How can a small protein grip a surface where greasy side chains lie among charges and exposed backbone? It must bury the grease while finding partners for polar groups that lose their water. Our site, on a bacterial GNAT family acetyltransferase, poses this problem to a 63-residue minibinder.

Target: MDWREYMENYRLIEPCGSFEKEFERMANDFKEHGELDYPKYYYGNFDEFLNEIKILKSGINLPEGYVATVTYWMVNSNNEILGSIRYREKLNEDTKINGGHIGYDISPSKRKLGYGKIMLKLLLEKLKEEKVSNILLTVVQDNLASIKIIESNGGVLRDTVFSSSSKEYMKRYWICL

Starting binder: MSRRRLRKVRAFYKLRNGDQRIAVVDIPADATGEVEVEVPGRLYDFEFSADGRTLAARRERRR

Predicted complex (target, then binder):
């Protein structure tokens, strides 16, 4: 895909208040597809989600085992949220197996349309401009859609490890920027 | 029950894919140690931070 086409039609933003309607639409999309983990504040609301994002980005006073995380949404030219992608600059022993530097999801009704590949590409180009050189991505071994997205973006499989916490085999891919 | 004071506490947990989440939960103001709390779709045992201001998940119970 032409890089100008990505920039013309899709962009990454950090979540903000003007997107509350789209946040609710995306939350309902996950719920209607039985995926109750995303978005996920059944005790709260959009303001609590935005506060979560702020706390995780700050990295201040996180519990042991938690790392600072920046959250982005990919939006199209009509300001529809297509998916969410998260960047964790620092790895710890847990994130080296579970999650890596980047986690992402595409709204269920928007899957299989190539958006995951675009979204990962947009973040990788941003990180390259920020002089990040190596990115670890981990994926459950039978998650074929995510594997395709990673490999399409230049991911090289380095190993497969067992995660005792998820009880899944995790493929670990590296992308050199 | 009407005499029991609650306080809101931030509860940190992780999804199996490594995503980090925060829920705000109502906890008895005098609770300490481990508490069992349901966040949407999941049940966790949480442990208070040393200063008692936050919870972090120790283990998922169901699902």
């Amino acid at each position: 895909m032409d890089w100008r086409e990505y920039m013309e039609n899709y962009r990454l933003i950090e979540p903000c208040g003007s997107f509350e309607k789209e946040f609710e639409r995306m939350a309902n999309d996950f719920k209607e597809h039985g995926e109750l983990d995303y978005p996920k504040y059944y005790y709260g609301n959009f303001d609590e989600f935005l506060n979560e994002i702020k706390i995780l980005k700050s990295g201040i006073n996180l519990p042991e085992g938690y790392v600072a995380t920046v959250t982005y949404w990919m939006v199209n030219s009509n300001n529809e949220i297509l998916g969410s992608i998260r960047y964790r600059e620092k790895l710890n022993e847990d994130t080296k197996i579970n999650g890596g530097h980047i986690g992402y999801d595409i709204s269920p009704s928007k899957r299989k349309l190539g958006y995951g590949k675009i979204m990962l590409k947009l973040l990788l180009e941003k990180l390259k401009e920020e002089k990040v050189s190596n990115i670890l991505l981990t994926v459950v071994q039978d998650n074929l859609a995510s594997i395709k997205i990673i490999e399409s973006n230049g991911g090289v499989l380095r190993d497969t490890v067992f995660s005792s916490s998820s009880k899944e085999y995790m493929k670990r891919y590296w992308i050199c920027l | 029950m009407s005499r029991r004071r609650l306080r809101k506490v931030r509860a940190f947990y992780k999804l199996r894919n490594g995503d980090q989440r925060i829920a705000v939960v109502d906890i008895p103001a005098d609770a300490t140690g481990e508490v069992e709390v349901e966040v949407p779709g999941r049940l966790y045992d949480f442990e208070f931070s040393a200063d008692g201001r936050t919870l972090a998940a120790r283990r998922e119970r169901r699902r």

All structures and binding effects here come from prediction, not laboratory measurement. Each step mutates the binder and compares it with the parent, the best design so far.

## Step 1: A23G

Problem: A23, in strand 2, has no steady target contact. Is A23G an improvement?

Solution: No, it is a predicted step backward. Glycine makes no steady contact either, and binder L15 leaves target Y38. Its flexibility may loosen the strand.

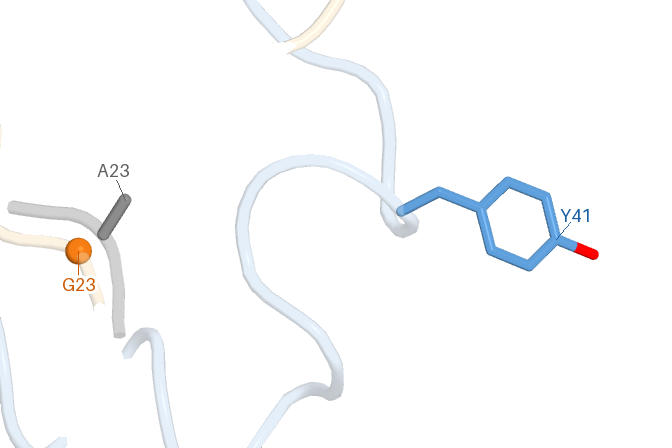
A23G near target Y41, with the old side chain gray, the new one orange and target residues blue. In every panel, a dashed line is a polar contact in that particular model; only those that persist from model to model count as bonds in the text.

## Step 2: Q20W

Problem: Q20, in strand 2, rests against target L56, Y66 and V67 and hydrogen-bonds to T69 and the V67 backbone. Does Q20W tend to improve or spoil binding?

Solution: It spoils predicted binding badly, leaving no reliable placement for the binder. A bulky indole probably cannot reproduce glutamine's hydrogen bonding.

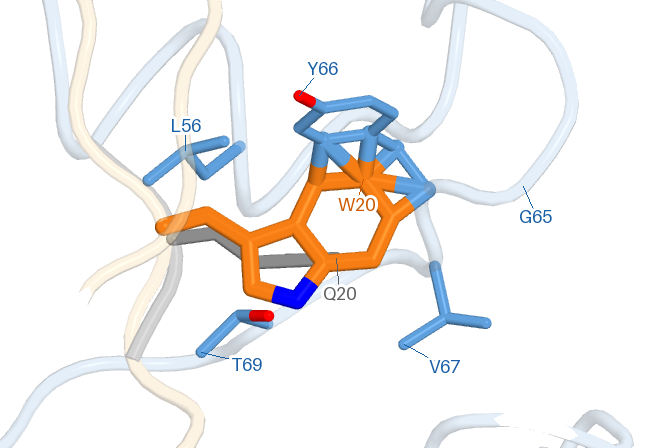
Q20W with target L56, Y66, V67 and T69.

## Step 3: D19E and P40L

Problem: D19, in strand 2, forms salt bridges with target R86 and R88 and hydrogen-bonds to Y38. Loop residue P40 lies against target Y42 and Y43. What would you expect D19E with P40L to do?

Solution: Probably nothing, by prediction, and the parent stays. E19 keeps the salt bridges but loses the hydrogen bond, while L40 only grazes the target. The retained charge may matter most.

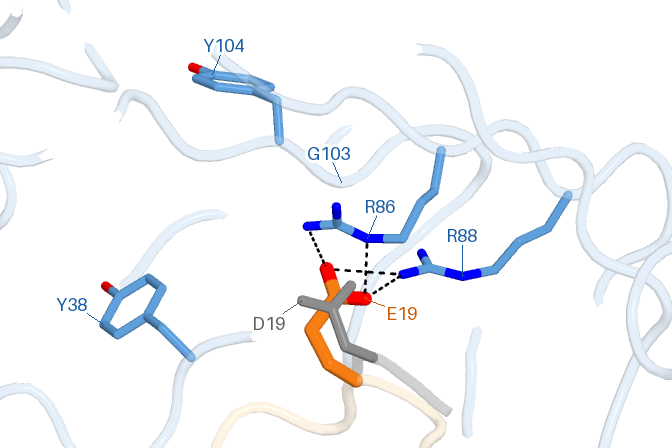
D19E with target Y38, R86 and R88.

## Step 4: G18T and A23W

Problem: G18, in strand 2, skims target R88, N98 and G99, while A23 has no steady partner. Does G18T with A23W beat the parent?

Solution: No, it is a large predicted setback. T18 meets target N98, W23 brushes Y43, and the binder shifts. Added bulk at either position could be responsible.

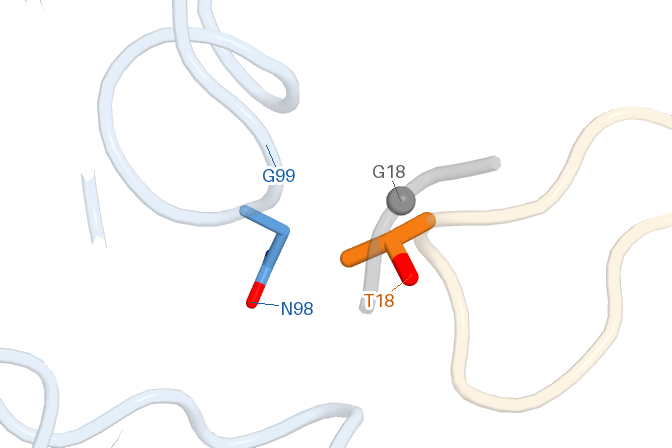
G18T with target N98 and G99.

## Step 5: A57I

Problem: A57, in strand 5, lightly touches target Y66. Does A57I help or harm binding?

Solution: The prediction is harm. Isoleucine gets no better hold on Y66, while binder F12 loses target I55 and binder L15 loses target Y38. The larger side chain may nudge the sheet.

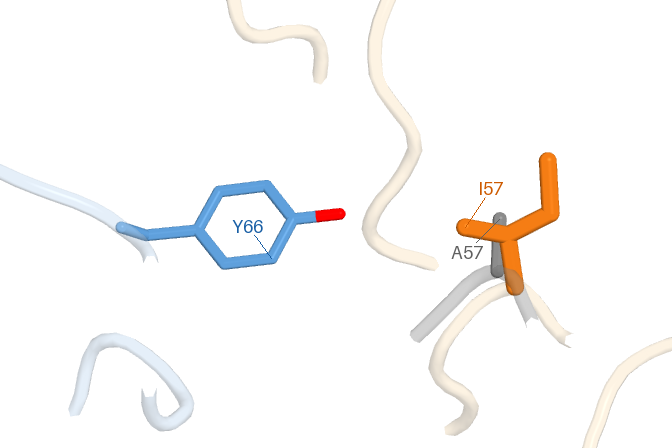
A57I with target Y66.

## Step 6: Y13H and V39S

Problem: The backbone of Y13, in strand 1, hydrogen-bonds to target Y66. V39, in strand 3, has no steady target contact. What should Y13H with V39S do to binding strength?

Solution: It is expected to weaken it greatly, and no dependable pose emerges. Both mutations add polarity, perhaps undermining the binder's fold.

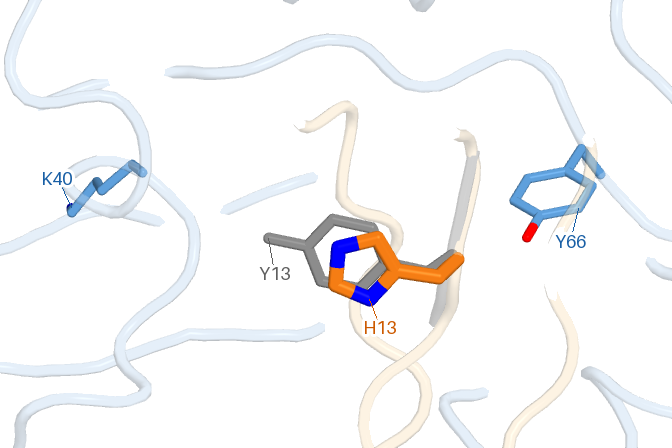
Y13H with target K40 and Y66.

## Step 7: P40D and A56T

Problem: P40 lies against target Y42 and Y43, and A56, in strand 5, against target P63. Is P40D with A56T an improvement?

Solution: Yes, a predicted improvement, and it becomes the parent. T56 reaches target Y66 as well as P63, while D40 just grazes Y43. Aspartate may suit the nearby positive target K40, but neither mutation is tested alone.

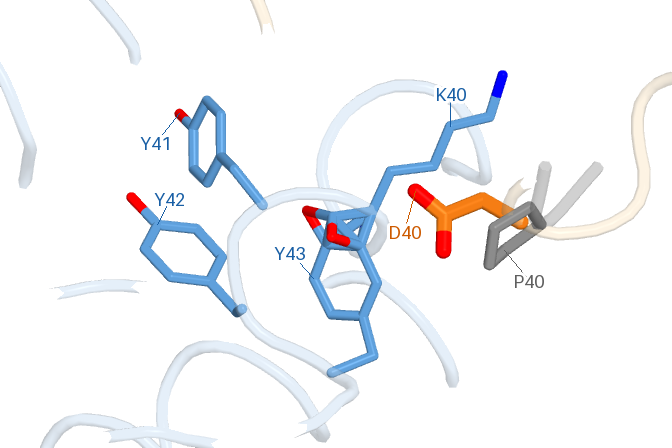
P40D with target K40, Y42 and Y43.

## Step 8: R21H

Problem: R21, in strand 2, forms a salt bridge with target E52 and hydrogen-bonds to the backbone of target K40. Does R21H improve or spoil binding?

Solution: It improves predicted binding and is carried forward. H21 hydrogen-bonds to target E52 and sits against P39. Binder L15 also gains target P39, and binder R16 gains S165 and S166. The compact ring may seat better while still offering E52 a polar partner.

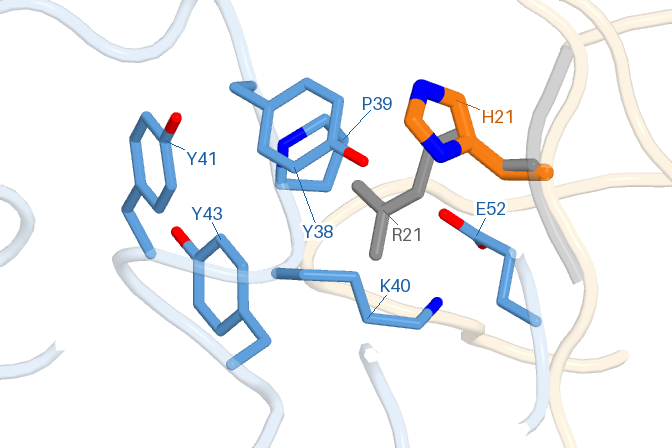
R21H with target P39, K40 and E52.

## Step 9: K14I and G18Q

Problem: K14, in strand 1, lies along target Y66, hydrogen-bonds to the G65 backbone and pairs with D94. G18 skims target N98 and G99. What do you expect from K14I with G18Q?

Solution: Much weaker predicted binding. I14 keeps only target Y66, and Q18 meets N98. Losing lysine's polar contacts and crowding position 18 are both plausible costs.

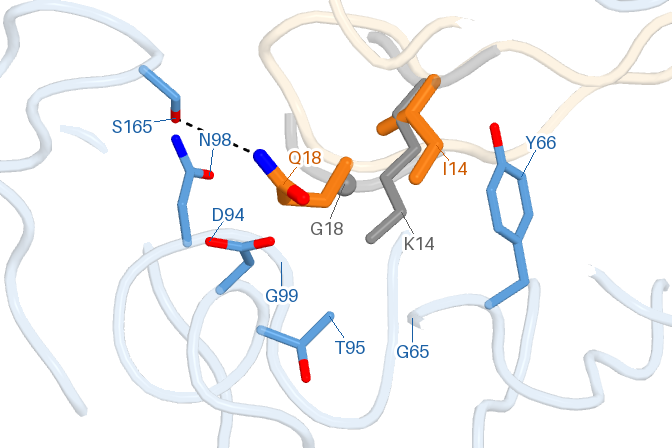
K14I and G18Q with target G65, Y66, D94 and N98.

## Step 10: Q20F and D40N

Problem: Q20 hydrogen-bonds to target V67 and T69. In this parent, D40 touches target P39 and Y43 and forms a salt bridge with K40. Is Q20F with D40N an advance?

Solution: No, a computed step backward. F20 keeps the packing and adds target T95, but has no hydrogen bonds, and N40 loses the salt bridge. Extra nonpolar contact apparently cannot repay these losses.

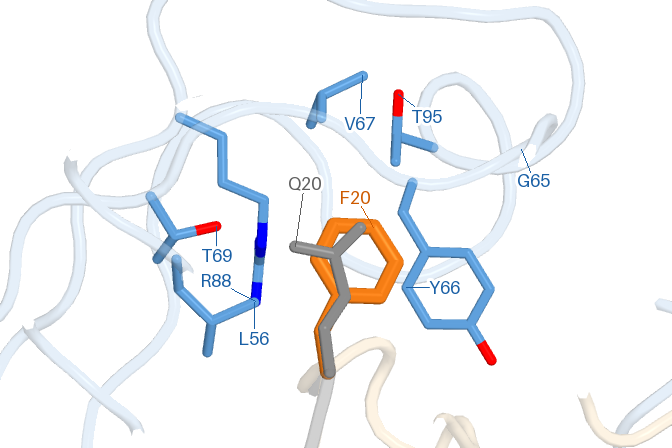
Q20F with target V67, T69 and T95.

## Step 11: G18T

Problem: G18 lies lightly against target R88, N98 and G99. Does G18T alone help or hurt?

Solution: It hurts predicted binding. T18 presses against target N98, and neighboring contacts rearrange, costing binder D19 its salt bridge to target R86. With steps 4 and 9, this suggests little room for a side chain.

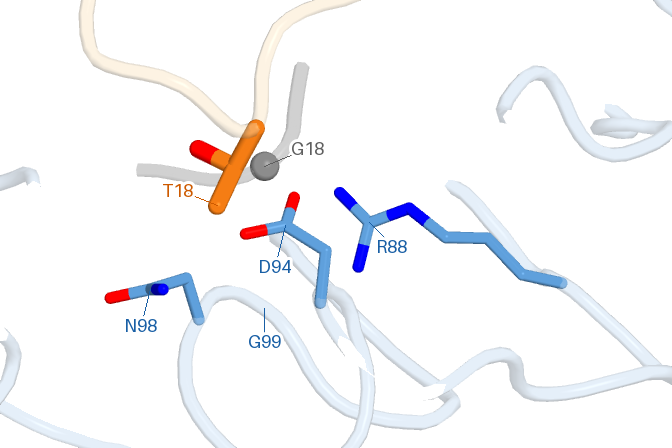
G18T with target R88, N98 and G99.

## Step 12: R10F and Y13F

Problem: In strand 1, R10 rests on target I55, and the Y13 backbone bonds to target Y66. What might R10F with Y13F do?

Solution: Probably weaken binding sharply, the prediction says. Those contacts survive, though binder R16 loses target S165 and S166, and binder H21 loses P39. The local contacts do not explain so large a drop.

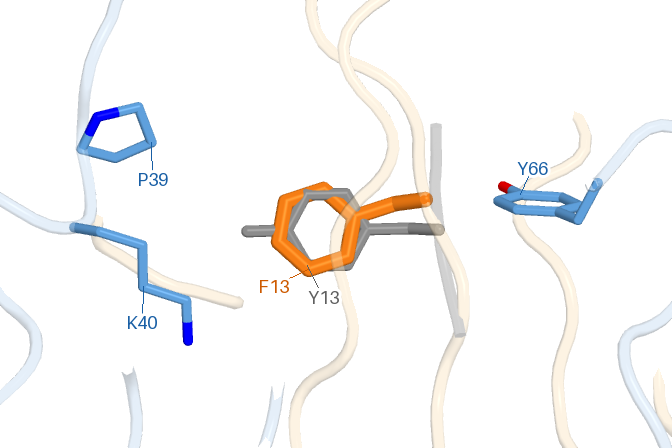
Y13F with target P39, K40 and Y66.

## Step 13: F12L and K14Y

Problem: F12, in strand 1, nestles against target L62, P63 and Y66, while K14 engages target G65, Y66 and D94. Does F12L with K14Y improve on the parent?

Solution: No, it is predicted to be far worse, with no trustworthy binding position. Leucine may underfill the nonpolar patch, and tyrosine lacks lysine's charge.

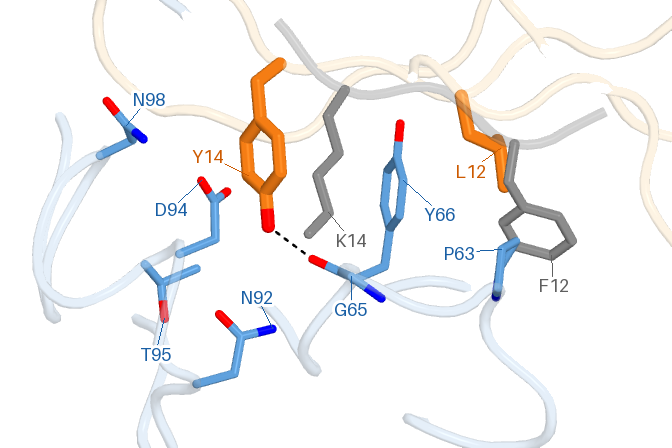
F12L and K14Y with target P63, G65, Y66 and D94.

## Step 14: N17V and Q20M

Problem: Loop residue N17 grazes target N98 and G99, and Q20 bonds to target V67 and T69. Does N17V with Q20M improve or spoil binding?

Solution: It spoils modelled binding severely. V17 remains peripheral, while M20 loses the hydrogen bonds and target L56. Methionine has roughly glutamine's size, which hints that the amide matters, although N17V may share the blame.

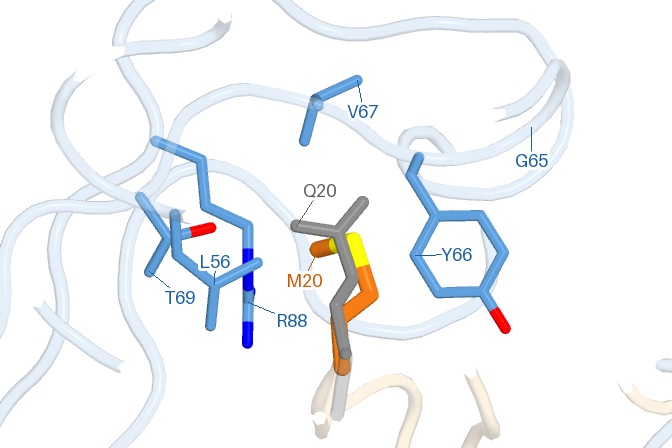
Q20M with target L56, V67 and T69.

## Step 15: L15I and D19E

Problem: L15, in strand 1, touches target P39, and D19 pairs with target R86 and R88. What would you expect of L15I with D19E?

Solution: Weaker predicted binding. These contacts persist, though binder R16 loses target S165. D19E appeared in a neutral pair earlier, so isoleucine's branching is a suspect, but the contacts leave the cause open.

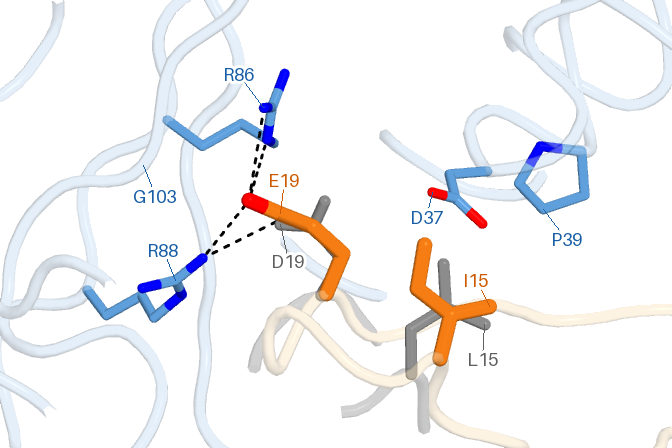
L15I and D19E with target P39, R86 and R88.

## Step 16: I22V and T56A

Problem: I22, in strand 2, lies against target E52, I55 and L56, with backbone hydrogen bonds to K40 and E52. T56 touches target P63 and Y66. Is I22V with T56A an improvement?

Solution: Yes, by prediction, and we keep both. V22 retains the backbone bonds but releases target L56, and A56 keeps only P63. Binder F12 now reaches target I55 and L56, so the smaller side chains may let it settle in.

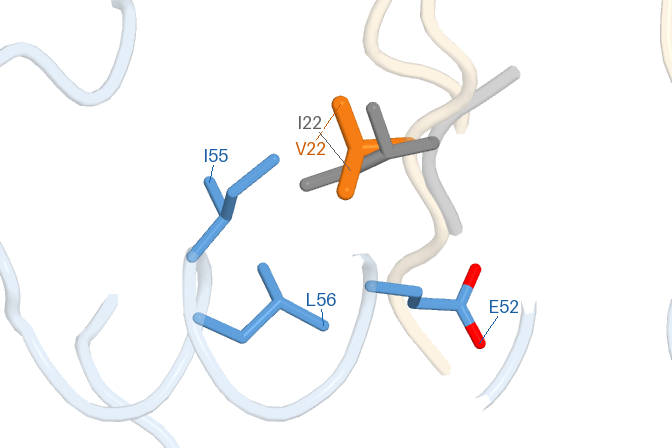
I22V with target E52, I55 and L56.

## Step 17: K14L and R16A

Problem: K14 engages target G65, Y66 and D94, and loop residue R16 touches target S166. Does K14L with R16A help or harm binding?

Solution: It harms predicted binding. A16 still touches target S166 and L14 holds Y66, but the bonds to G65 and D94 vanish. As in steps 9 and 13, the missing amine is a likely contributor.

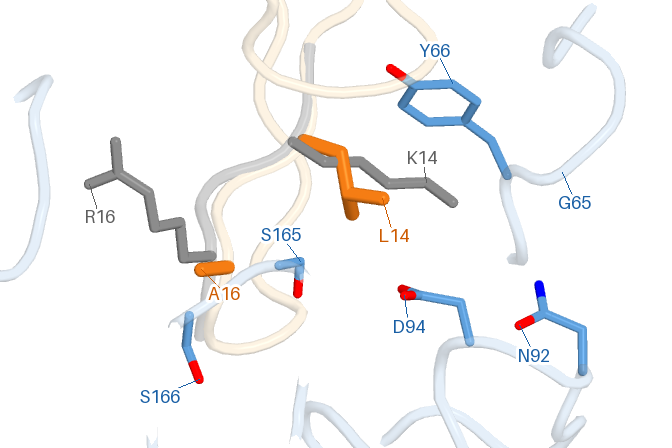
K14L and R16A with target G65, Y66, D94 and S166.

## What this target wants

The best design comes from step 16 and carries R21H, I22V and P40D. It is predicted to bind far better than the start, with a confidently modelled interface.

Final binder: MSRRRLRKVRAFYKLRNGDQHVAVVDIPADATGEVEVEVDGRLYDFEFSADGRTLAARRERRR

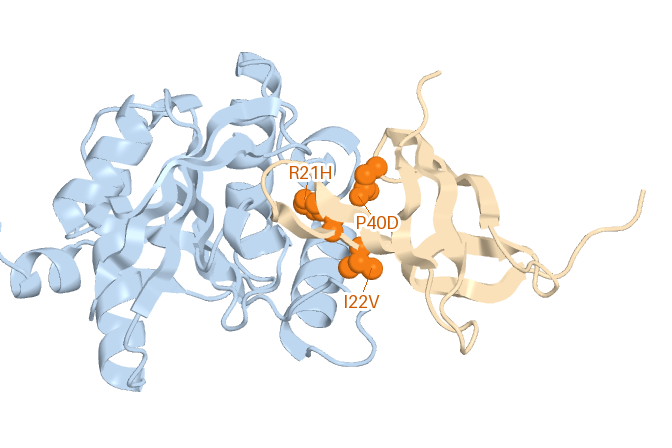
The final complex, with the target pale blue, the binder pale orange and side chains that differ from the start as orange spheres.

The predictions favor an interface carried by binder strands 1 and 2, with backbone hydrogen bonds to target Y66, K40 and E52. Aromatic F12 covers the nonpolar patch of target I55, L56, L62, P63 and Y66, with compact V22 also against I55.

Around that patch, they favor matched polar groups: lysine at binder position 14 for target G65 and D94, an acid at 19 for R86 and R88, glutamine at 20 for V67 and T69, histidine at 21 for E52, and aspartate at 40 for K40. Only the histidine's gain was isolated.

They argue against replacing K14 or Q20 with hydrophobic or aromatic residues, adding a side chain at G18, or enlarging A57. Even A23, which makes no steady contact, is best left as alanine among the residues tried.